The starting design is a 63-residue helical minibinder that sits with its second and third helices against the glucose PTS transporter subunit EIIB from Bacilli. All structures and binding outcomes here are computer predictions, not measurements.

Target: MAQKDYSQLAKAIVAGVGGKENIDSLIHCITRLRFYLKDESKAQTETIKALDGVINVQKASGQYQVVIGNQVTAVYDAVIAEIGADFADEDETAQVVAKTKRKQNLTPWGT

Starting design: SEYRILRLFARIERMIEQGADDDETMYYMDRLEVMVKASGNQRFMDMYIKLSLMWTKAVAARQ

Predicted structure:
């Protein structure tokens, strides 16, 4: 399948979250970009929600999450091209799961 | 195993319907993602995408 260039959407998302200088790091899951931002108050959430290709924005688990859906990998790659490879992480979801195993250990004998 | 994956799908669907805490729902979504990726099963991948978008809409409707 041919893929469209996502560079314009990526530029708009980076600007919307407060620019490269406001980003600590970026990961993605199957459907979402997950930004760790220095100052979430700089993010223009309603502007990002209105972008073509963005389904919604959700703040959870200390992350600023931009829901893309099926095209998330292509959009992630375009964002990394804008801000630089130093922000890229491999399979960050596995790391998040490893860090949160303590919740399961808190209730090993409970329901 | 496929039984564990299917049970986790069902649990998260109930959590979404009941309006469970978003951080707790994300915790289980992340565990499901790891299992779905490890399975190599495209049907589970498609199911995960639908579940994630269903949750996104449910969260938006609560605002």
């Amino acid at each position: 399948m041919a893929q469209k260039d996502y560079s314009q959407l990526a530029k708009a998302i980076v600007a919307g979250v407060g620019g490269k200088e406001n980003i600590d790091s970026l990961i993605h899951c199957i459907t979402r970009l997950r930004f760790y931002l220095k100052d979430e108050s700089k993010a223009q959430t309603e502007t990002i929600k209105a972008l073509d290709g963005v389904i919604n924005v959700q703040k959870a688990s200390g992350q600023y999450q931009v829901v893309i859906g099926n095209q998330v990998t292509a959009v992630y790659d375009a964002v990394i091209a804008e801000i630089g490879a130093d922000f890229a992480d491999e399979d960050e979801t596995a790391q998040v799961v490893a860090k949160t195993k303590r919740k399961q250990n808190l209730t090993p004998w409970g329901t | 195993s496929e039984y564990r994956i299917l049970r986790l799908f069902a649990r998260i669907e109930r959590m979404i319907e009941q309006g469970a805490d978003d951080d707790e729902t994300m915790y289980y979504m992340d565990r499901l993602e790891v299992m779905v990726k490890a399975s190599g099963n495209q049907r589970f991948m498609d199911m995960y995408i639908k579940l994630s978008l269903m949750w996104t809409k449910a969260v938006a409707a609560r605002q």

On binder helix 2, Asp30 forms a salt bridge with target Arg34, Glu33 meets the target loop containing Cys29 and Ile30, and other side chains reach target Thr93, Val97 and Thr100. Helix 3 runs from that loop across target strand residues including Arg32, Gln58 and Val67.

## Mutant 1: Y27I+Y48K

Q: Binder Tyr27 rests on target Thr100, and binder Tyr48 on target Ile30. Is binding preserved with Y27I+Y48K?

A: No, predicted binding is greatly reduced, and no reliable pose emerges. Lost aromatic packing or a charge beside hydrophobic target Ile30 could be responsible.

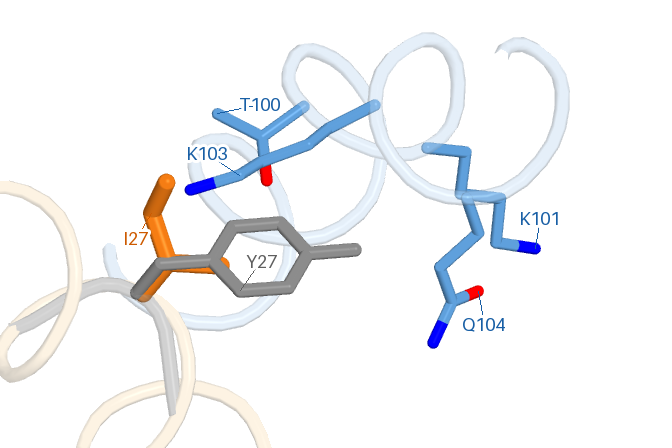
Y27I overlaid on the earlier pose near target Thr100, Lys101, Lys103 and Gln104, with the old side chain gray, the new one orange and target residues blue. Here and below, any dashes link polar atoms that lie close in one sampled model; some don't hold up in repeat predictions, and the text doesn't count them.

## Mutant 2: E33I

Q: Binder Glu33 touches target Cys29, Ile30 and Thr93, hydrogen bonding to Thr93 and the Ile30 backbone. Does E33I gain or lose affinity?

A: It loses much of its predicted affinity and cannot be placed with confidence, probably because isoleucine's side chain cannot accept those hydrogen bonds.

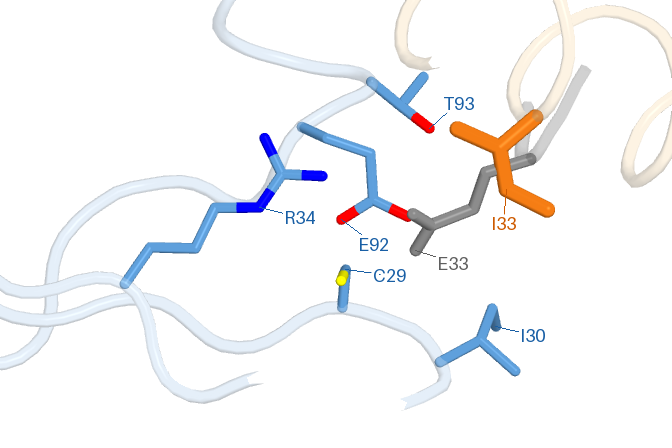
E33I with target Cys29, Ile30, Arg34, Glu92 and Thr93.

## Mutant 3: E24Q+Y48L

Q: Binder Glu24 has no stable target contact, while Tyr48 leans on target Ile30. Is binding lost with E24Q+Y48L?

A: No, predicted binding improves, making this the best design so far. Binder Leu48 still meets target Ile30, binder Lys37 leaves it, and binder Met26 reaches target Arg34. Leucine may suit its aliphatic partner better, but neither substitution is tested alone. Both carry forward.

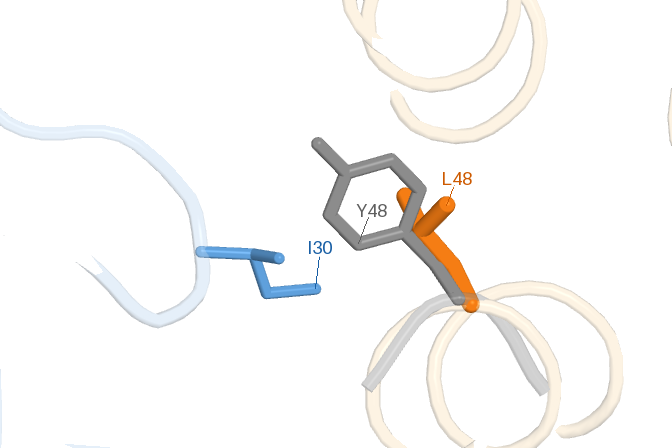
Y48L with target Ile30.

## Mutant 4: T56S

Q: Binder Thr56 hydrogen bonds to target Arg32 and touches target Val67. Is it true that T56S would leave binding unaffected?

A: No, binding is predicted to drop. Serine keeps both interactions, and binder Ala60 now meets target Asn56, so the contacts do not explain the decline. Threonine's methyl group may give a snugger fit.

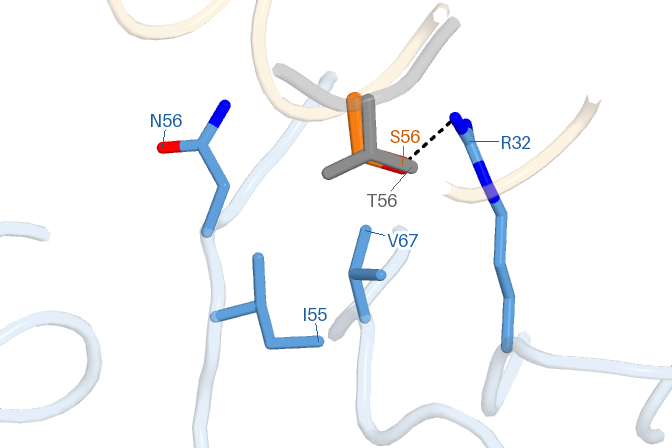
T56S with target Arg32, Ile55, Asn56 and Val67.

## Mutant 5: A60V

Q: Binder Ala60 only grazes target Asn56. Is A60V tolerated without loss of affinity?

A: No, computed affinity falls, although valine makes fuller contact with target Asn56. A hydrophobic group may gain little against a polar amide, and valine favors helices less than alanine does.

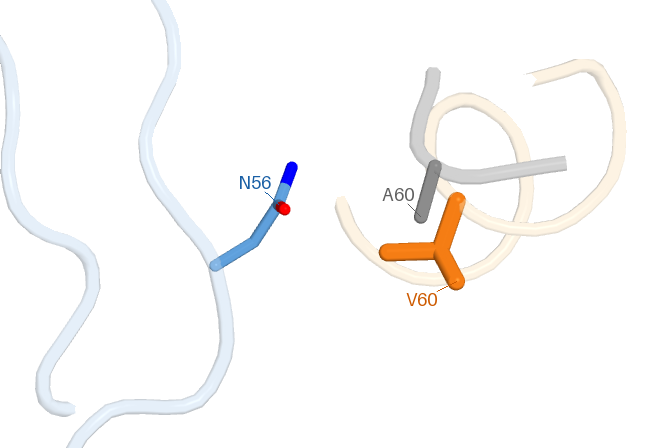
A60V with target Asn56.

## Mutant 6: E33Y

Q: Binder Glu33 lies against target Cys29 and hydrogen bonds to target Ile30 and Thr93. Is binding preserved in the E33Y mutant?

A: No, modelled binding is sharply reduced. Tyrosine keeps only the packing against target Ile30, which binder Met45 no longer touches. The ring likely cannot reproduce the carboxylate's hydrogen-bonding geometry.

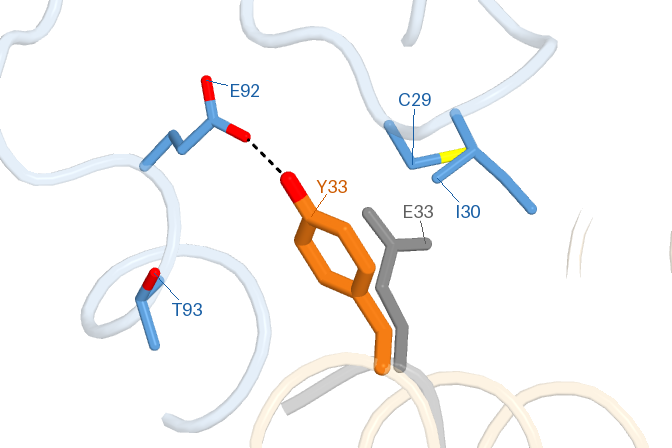
E33Y with target Cys29, Ile30, Glu92 and Thr93.

## Mutant 7: A61S

Q: Binder Ala61, near the end of helix 3, makes no lasting target contact. Does A61S gain or lose affinity?

A: Neither; predicted affinity is about the same, presumably because serine also stays clear of the target. The substitution is not kept.

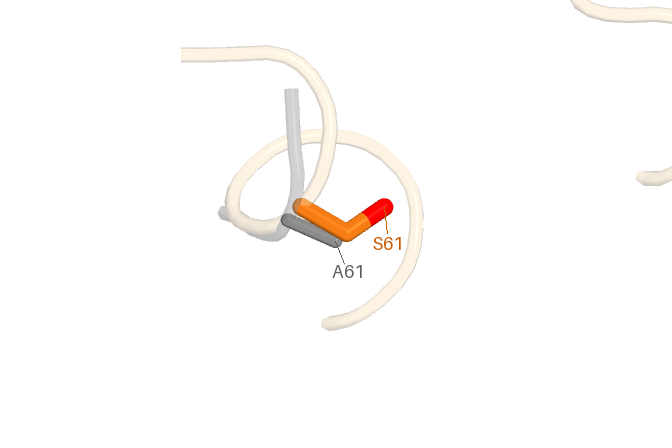
A61S, with no target residue near enough to draw.

## Mutant 8: M35L

Q: Binder Met35, on helix 2, has no consistent target partner. Is binding lost with M35L?

A: No, it is predicted to be preserved. Leucine finds no partner either, so the interface is probably undisturbed. Methionine stays.

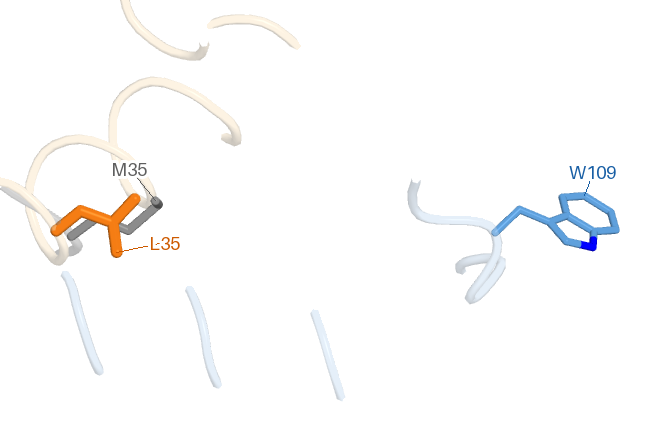
M35L with target Trp109.

## Mutant 9: E33D

Q: Binder Glu33 reaches target Cys29, Ile30 and Thr93. Is it true that E33D would leave binding unaffected?

A: No, predicted binding drops. Aspartate keeps the hydrogen bond to the target Ile30 backbone and still touches target Thr93, but loses the Thr93 hydrogen bond and the packing against the loop. Binder Trp55 also leaves target Gln58. With the charge unchanged, glutamate's extra length appears to matter.

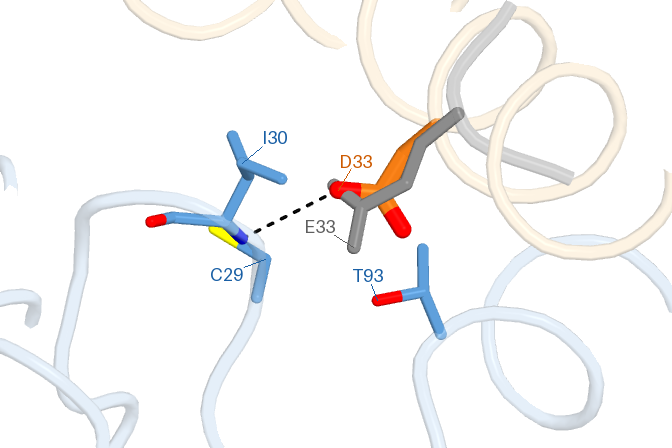
E33D with target Cys29, Ile30 and Thr93.

## Mutant 10: E33I

Q: In the best design so far, binder Glu33 retains its original contacts with target Cys29, Ile30 and Thr93. Is E33I tolerated in this background?

A: No, computed affinity again falls steeply, with no dependable pose. The need for a hydrogen-bond acceptor here seems to persist.

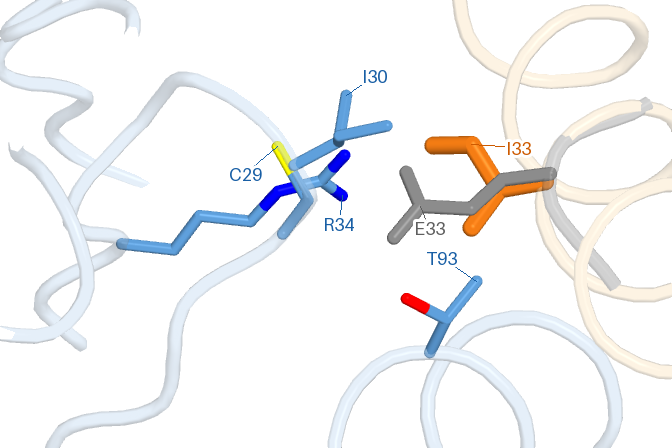
E33I overlaid on the earlier pose, with target Cys29, Ile30, Arg34 and Thr93.

## Mutant 11: M35K

Q: Binder Met35 does not regularly touch the target. Is binding preserved with M35K?

A: Yes, it is essentially preserved in the prediction. Lysine likewise makes no stable contact, which may be why its charge matters little. It is not adopted.

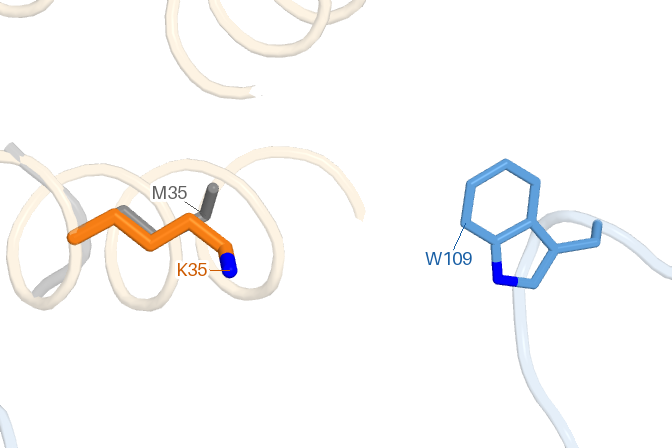
M35K with target Trp109.

## Mutant 12: D30Y+I49R

Q: Binder Asp30 pairs with target Arg34 and touches target Thr93, while binder Ile49 rests on target Ile30. Does D30Y+I49R gain or lose affinity?

A: It loses predicted affinity heavily, and its pose is uncertain. One substitution removes a salt bridge and the other puts a charge at a hydrophobic contact; either or both could be the cause.

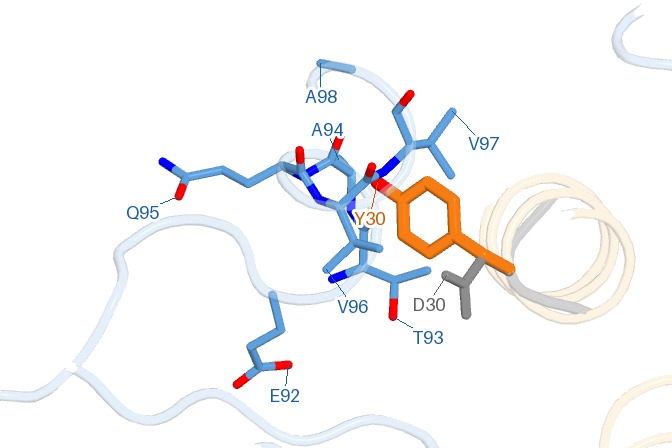
D30Y overlaid on the earlier pose, with target residues Glu92 through Ala98.

## Mutant 13: V59I

Q: Binder Val59, on helix 3, sits against target Gln58. Is binding lost with V59I?

A: Yes, modelled binding declines. Although larger, isoleucine only brushes target Gln58, suggesting that its shape fits this spot less well.

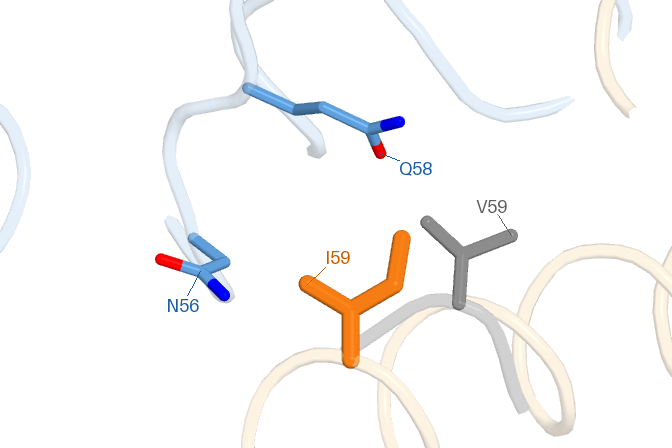
V59I with target Asn56 and Gln58.

## Mutant 14: M35F+T56Q

Q: Binder Met35 lacks a regular partner, while Thr56 engages target Arg32 and Val67. Is it true that M35F+T56Q would leave binding unaffected?

A: No, predicted binding drops sharply, leaving no trustworthy pose. Glutamine may be too long for threonine's site. Earlier tolerance at binder position 35 points toward T56Q, but phenylalanine's bulk could contribute.

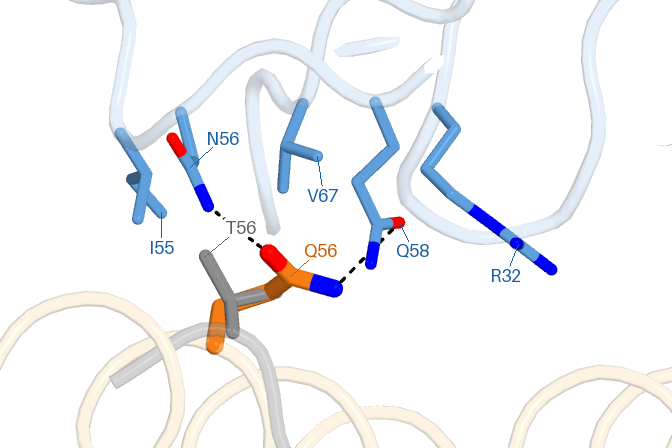
T56Q with target Arg32, Ile55, Asn56, Gln58 and Val67.

## Mutant 15: L8D

Q: Binder Leu8, on helix 1, has no persistent target contact. Is L8D tolerated without loss of affinity?

A: Yes, with expected affinity about unchanged. Aspartate touches target Trp109, and binder Tyr27 replaces binder Val34 against target Val97. These shifts seem to bring no net benefit, and leucine stays.

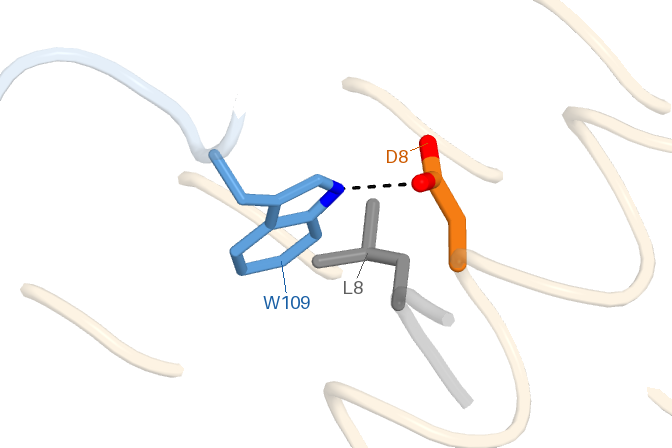
L8D with target Trp109.

## Mutant 16: R31H+E33M

Q: Binder Arg31 lies on target Val97, and binder Glu33 meets target Cys29, Ile30 and Thr93. Is binding preserved with R31H+E33M?

A: No, computed binding is greatly reduced. Histidine touches target Val97 and Trp109, while methionine keeps only target Cys29. Binder Ser52 gains contact with target Ile30 as binder Met45 loses it. The missing glutamate hydrogen bonds are the likeliest cause, though neither substitution is isolated.

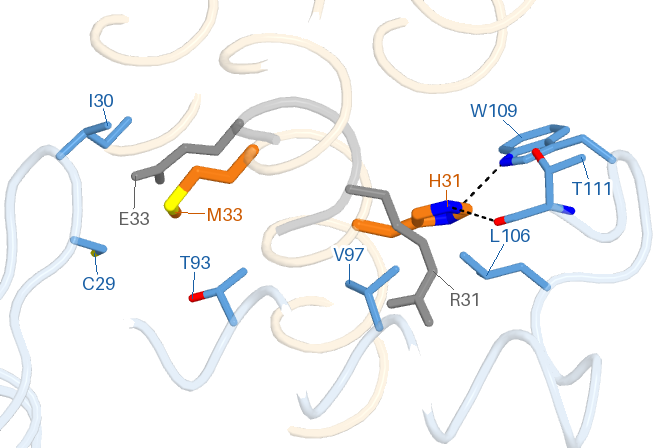
R31H+E33M with target residues including Cys29, Ile30, Thr93, Val97 and Trp109.

## Mutant 17: R31K+K37S

Q: Binder Arg31 contacts target Val97, and binder Lys37 skims target Thr93. Does R31K+K37S gain or lose affinity?

A: It loses predicted affinity, and the pose shifts. Binder Lys31 has no stable partner, Ser37 just reaches target Thr100, and binder Val34 leaves target Val97. Helix 2 may sit less securely, through either substitution or both.

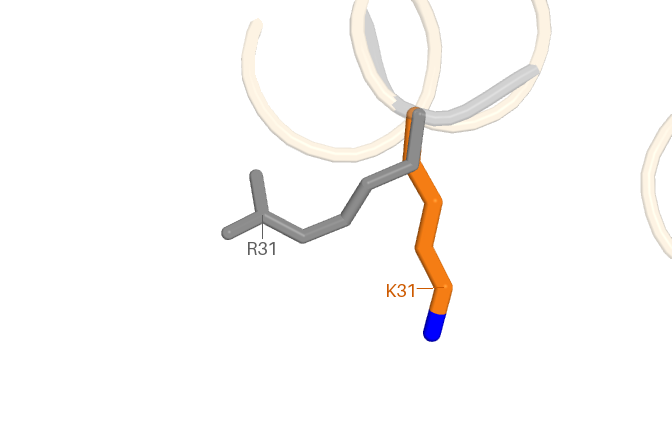
R31K, with the old binder overlaid on the new pose and no target residue near enough to draw.

## Mutant 18: R11K

Q: Binder Arg11, on helix 1, makes no sustained target contact. Is binding lost with R11K?

A: No, it is predicted to be preserved, probably because lysine keeps the charge and is equally unengaged. The substitution is not carried forward.

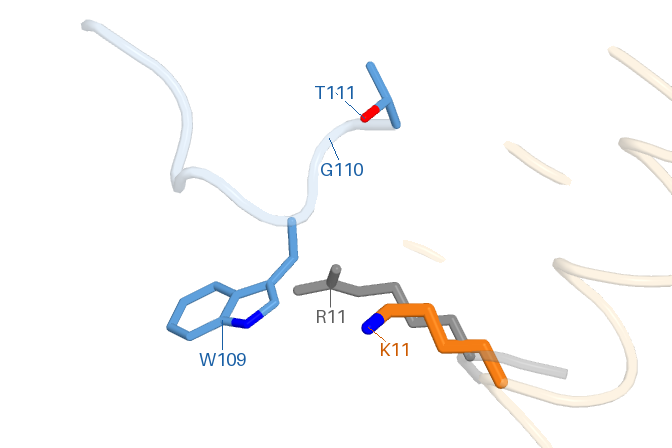
R11K with target Trp109, Gly110 and Thr111.

## Mutant 19: W55Y

Q: Binder Trp55, on helix 3, lies against target Arg32 and Gln58. Is it true that W55Y would leave binding unaffected?

A: No, predicted binding rises, and the substitution is kept. Tyrosine retains both contacts and adds a hydrogen bond to target Gln58. That bond plausibly outweighs the contacts lost between binder Met26 and target Arg34, and between binder Val34 and target Val97.

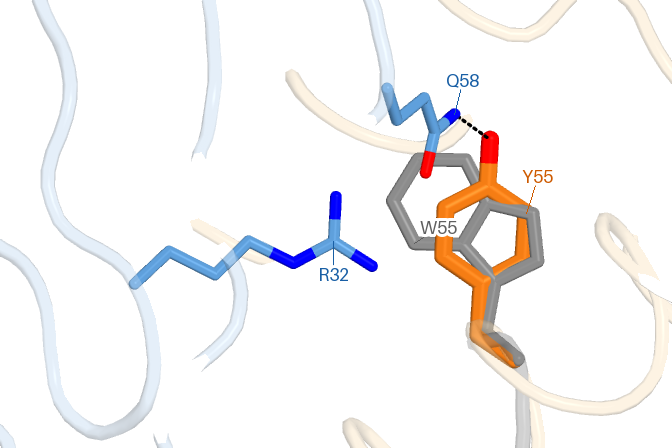
W55Y with target Arg32 and Gln58.

## What this target wants

The best design overall carries E24Q+Y48L+W55Y. Its interface is confidently modelled, and it is predicted to bind far better than the start.

Final design: SEYRILRLFARIERMIEQGADDDQTMYYMDRLEVMVKASGNQRFMDMLIKLSLMYTKAVAARQ

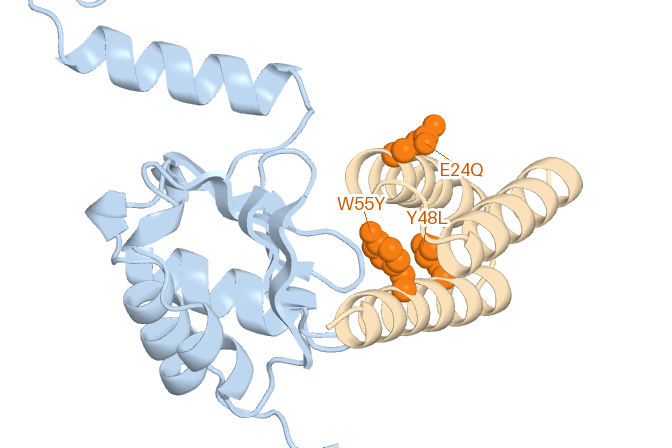
The final complex, with the target pale blue, the binder pale orange and the E24Q+Y48L+W55Y side chains as orange spheres.

The predictions favor glutamate at binder position 33, long enough to lie against target Cys29 and Ile30 while hydrogen bonding to the loop backbone. Aspartate does worse there, and isoleucine and tyrosine far worse. The favored design also surrounds target Ile30 with hydrophobic binder Met45, Leu48 and Ile49, and pairs binder Asp30 with target Arg34. Binder Ser52 hydrogen bonds to target Thr31, and binder Asp23 to the backbone of target Ser61, though neither is varied.

Along the target's strands, the predictions favor binder Tyr55, an aromatic ring that can hydrogen bond to target Gln58, and binder Thr56, a compact hydroxyl-bearing partner for target Arg32 and Val67. Binder Val59 and Ala60 do better than the larger replacements tried.

Positive charge at binder positions 48 and 49 looks best avoided, as does replacing binder Asp30, Arg31 or Lys37, although that evidence comes only from paired substitutions. The single substitutions at binder positions 8, 11, 35 and 61 make little predicted difference.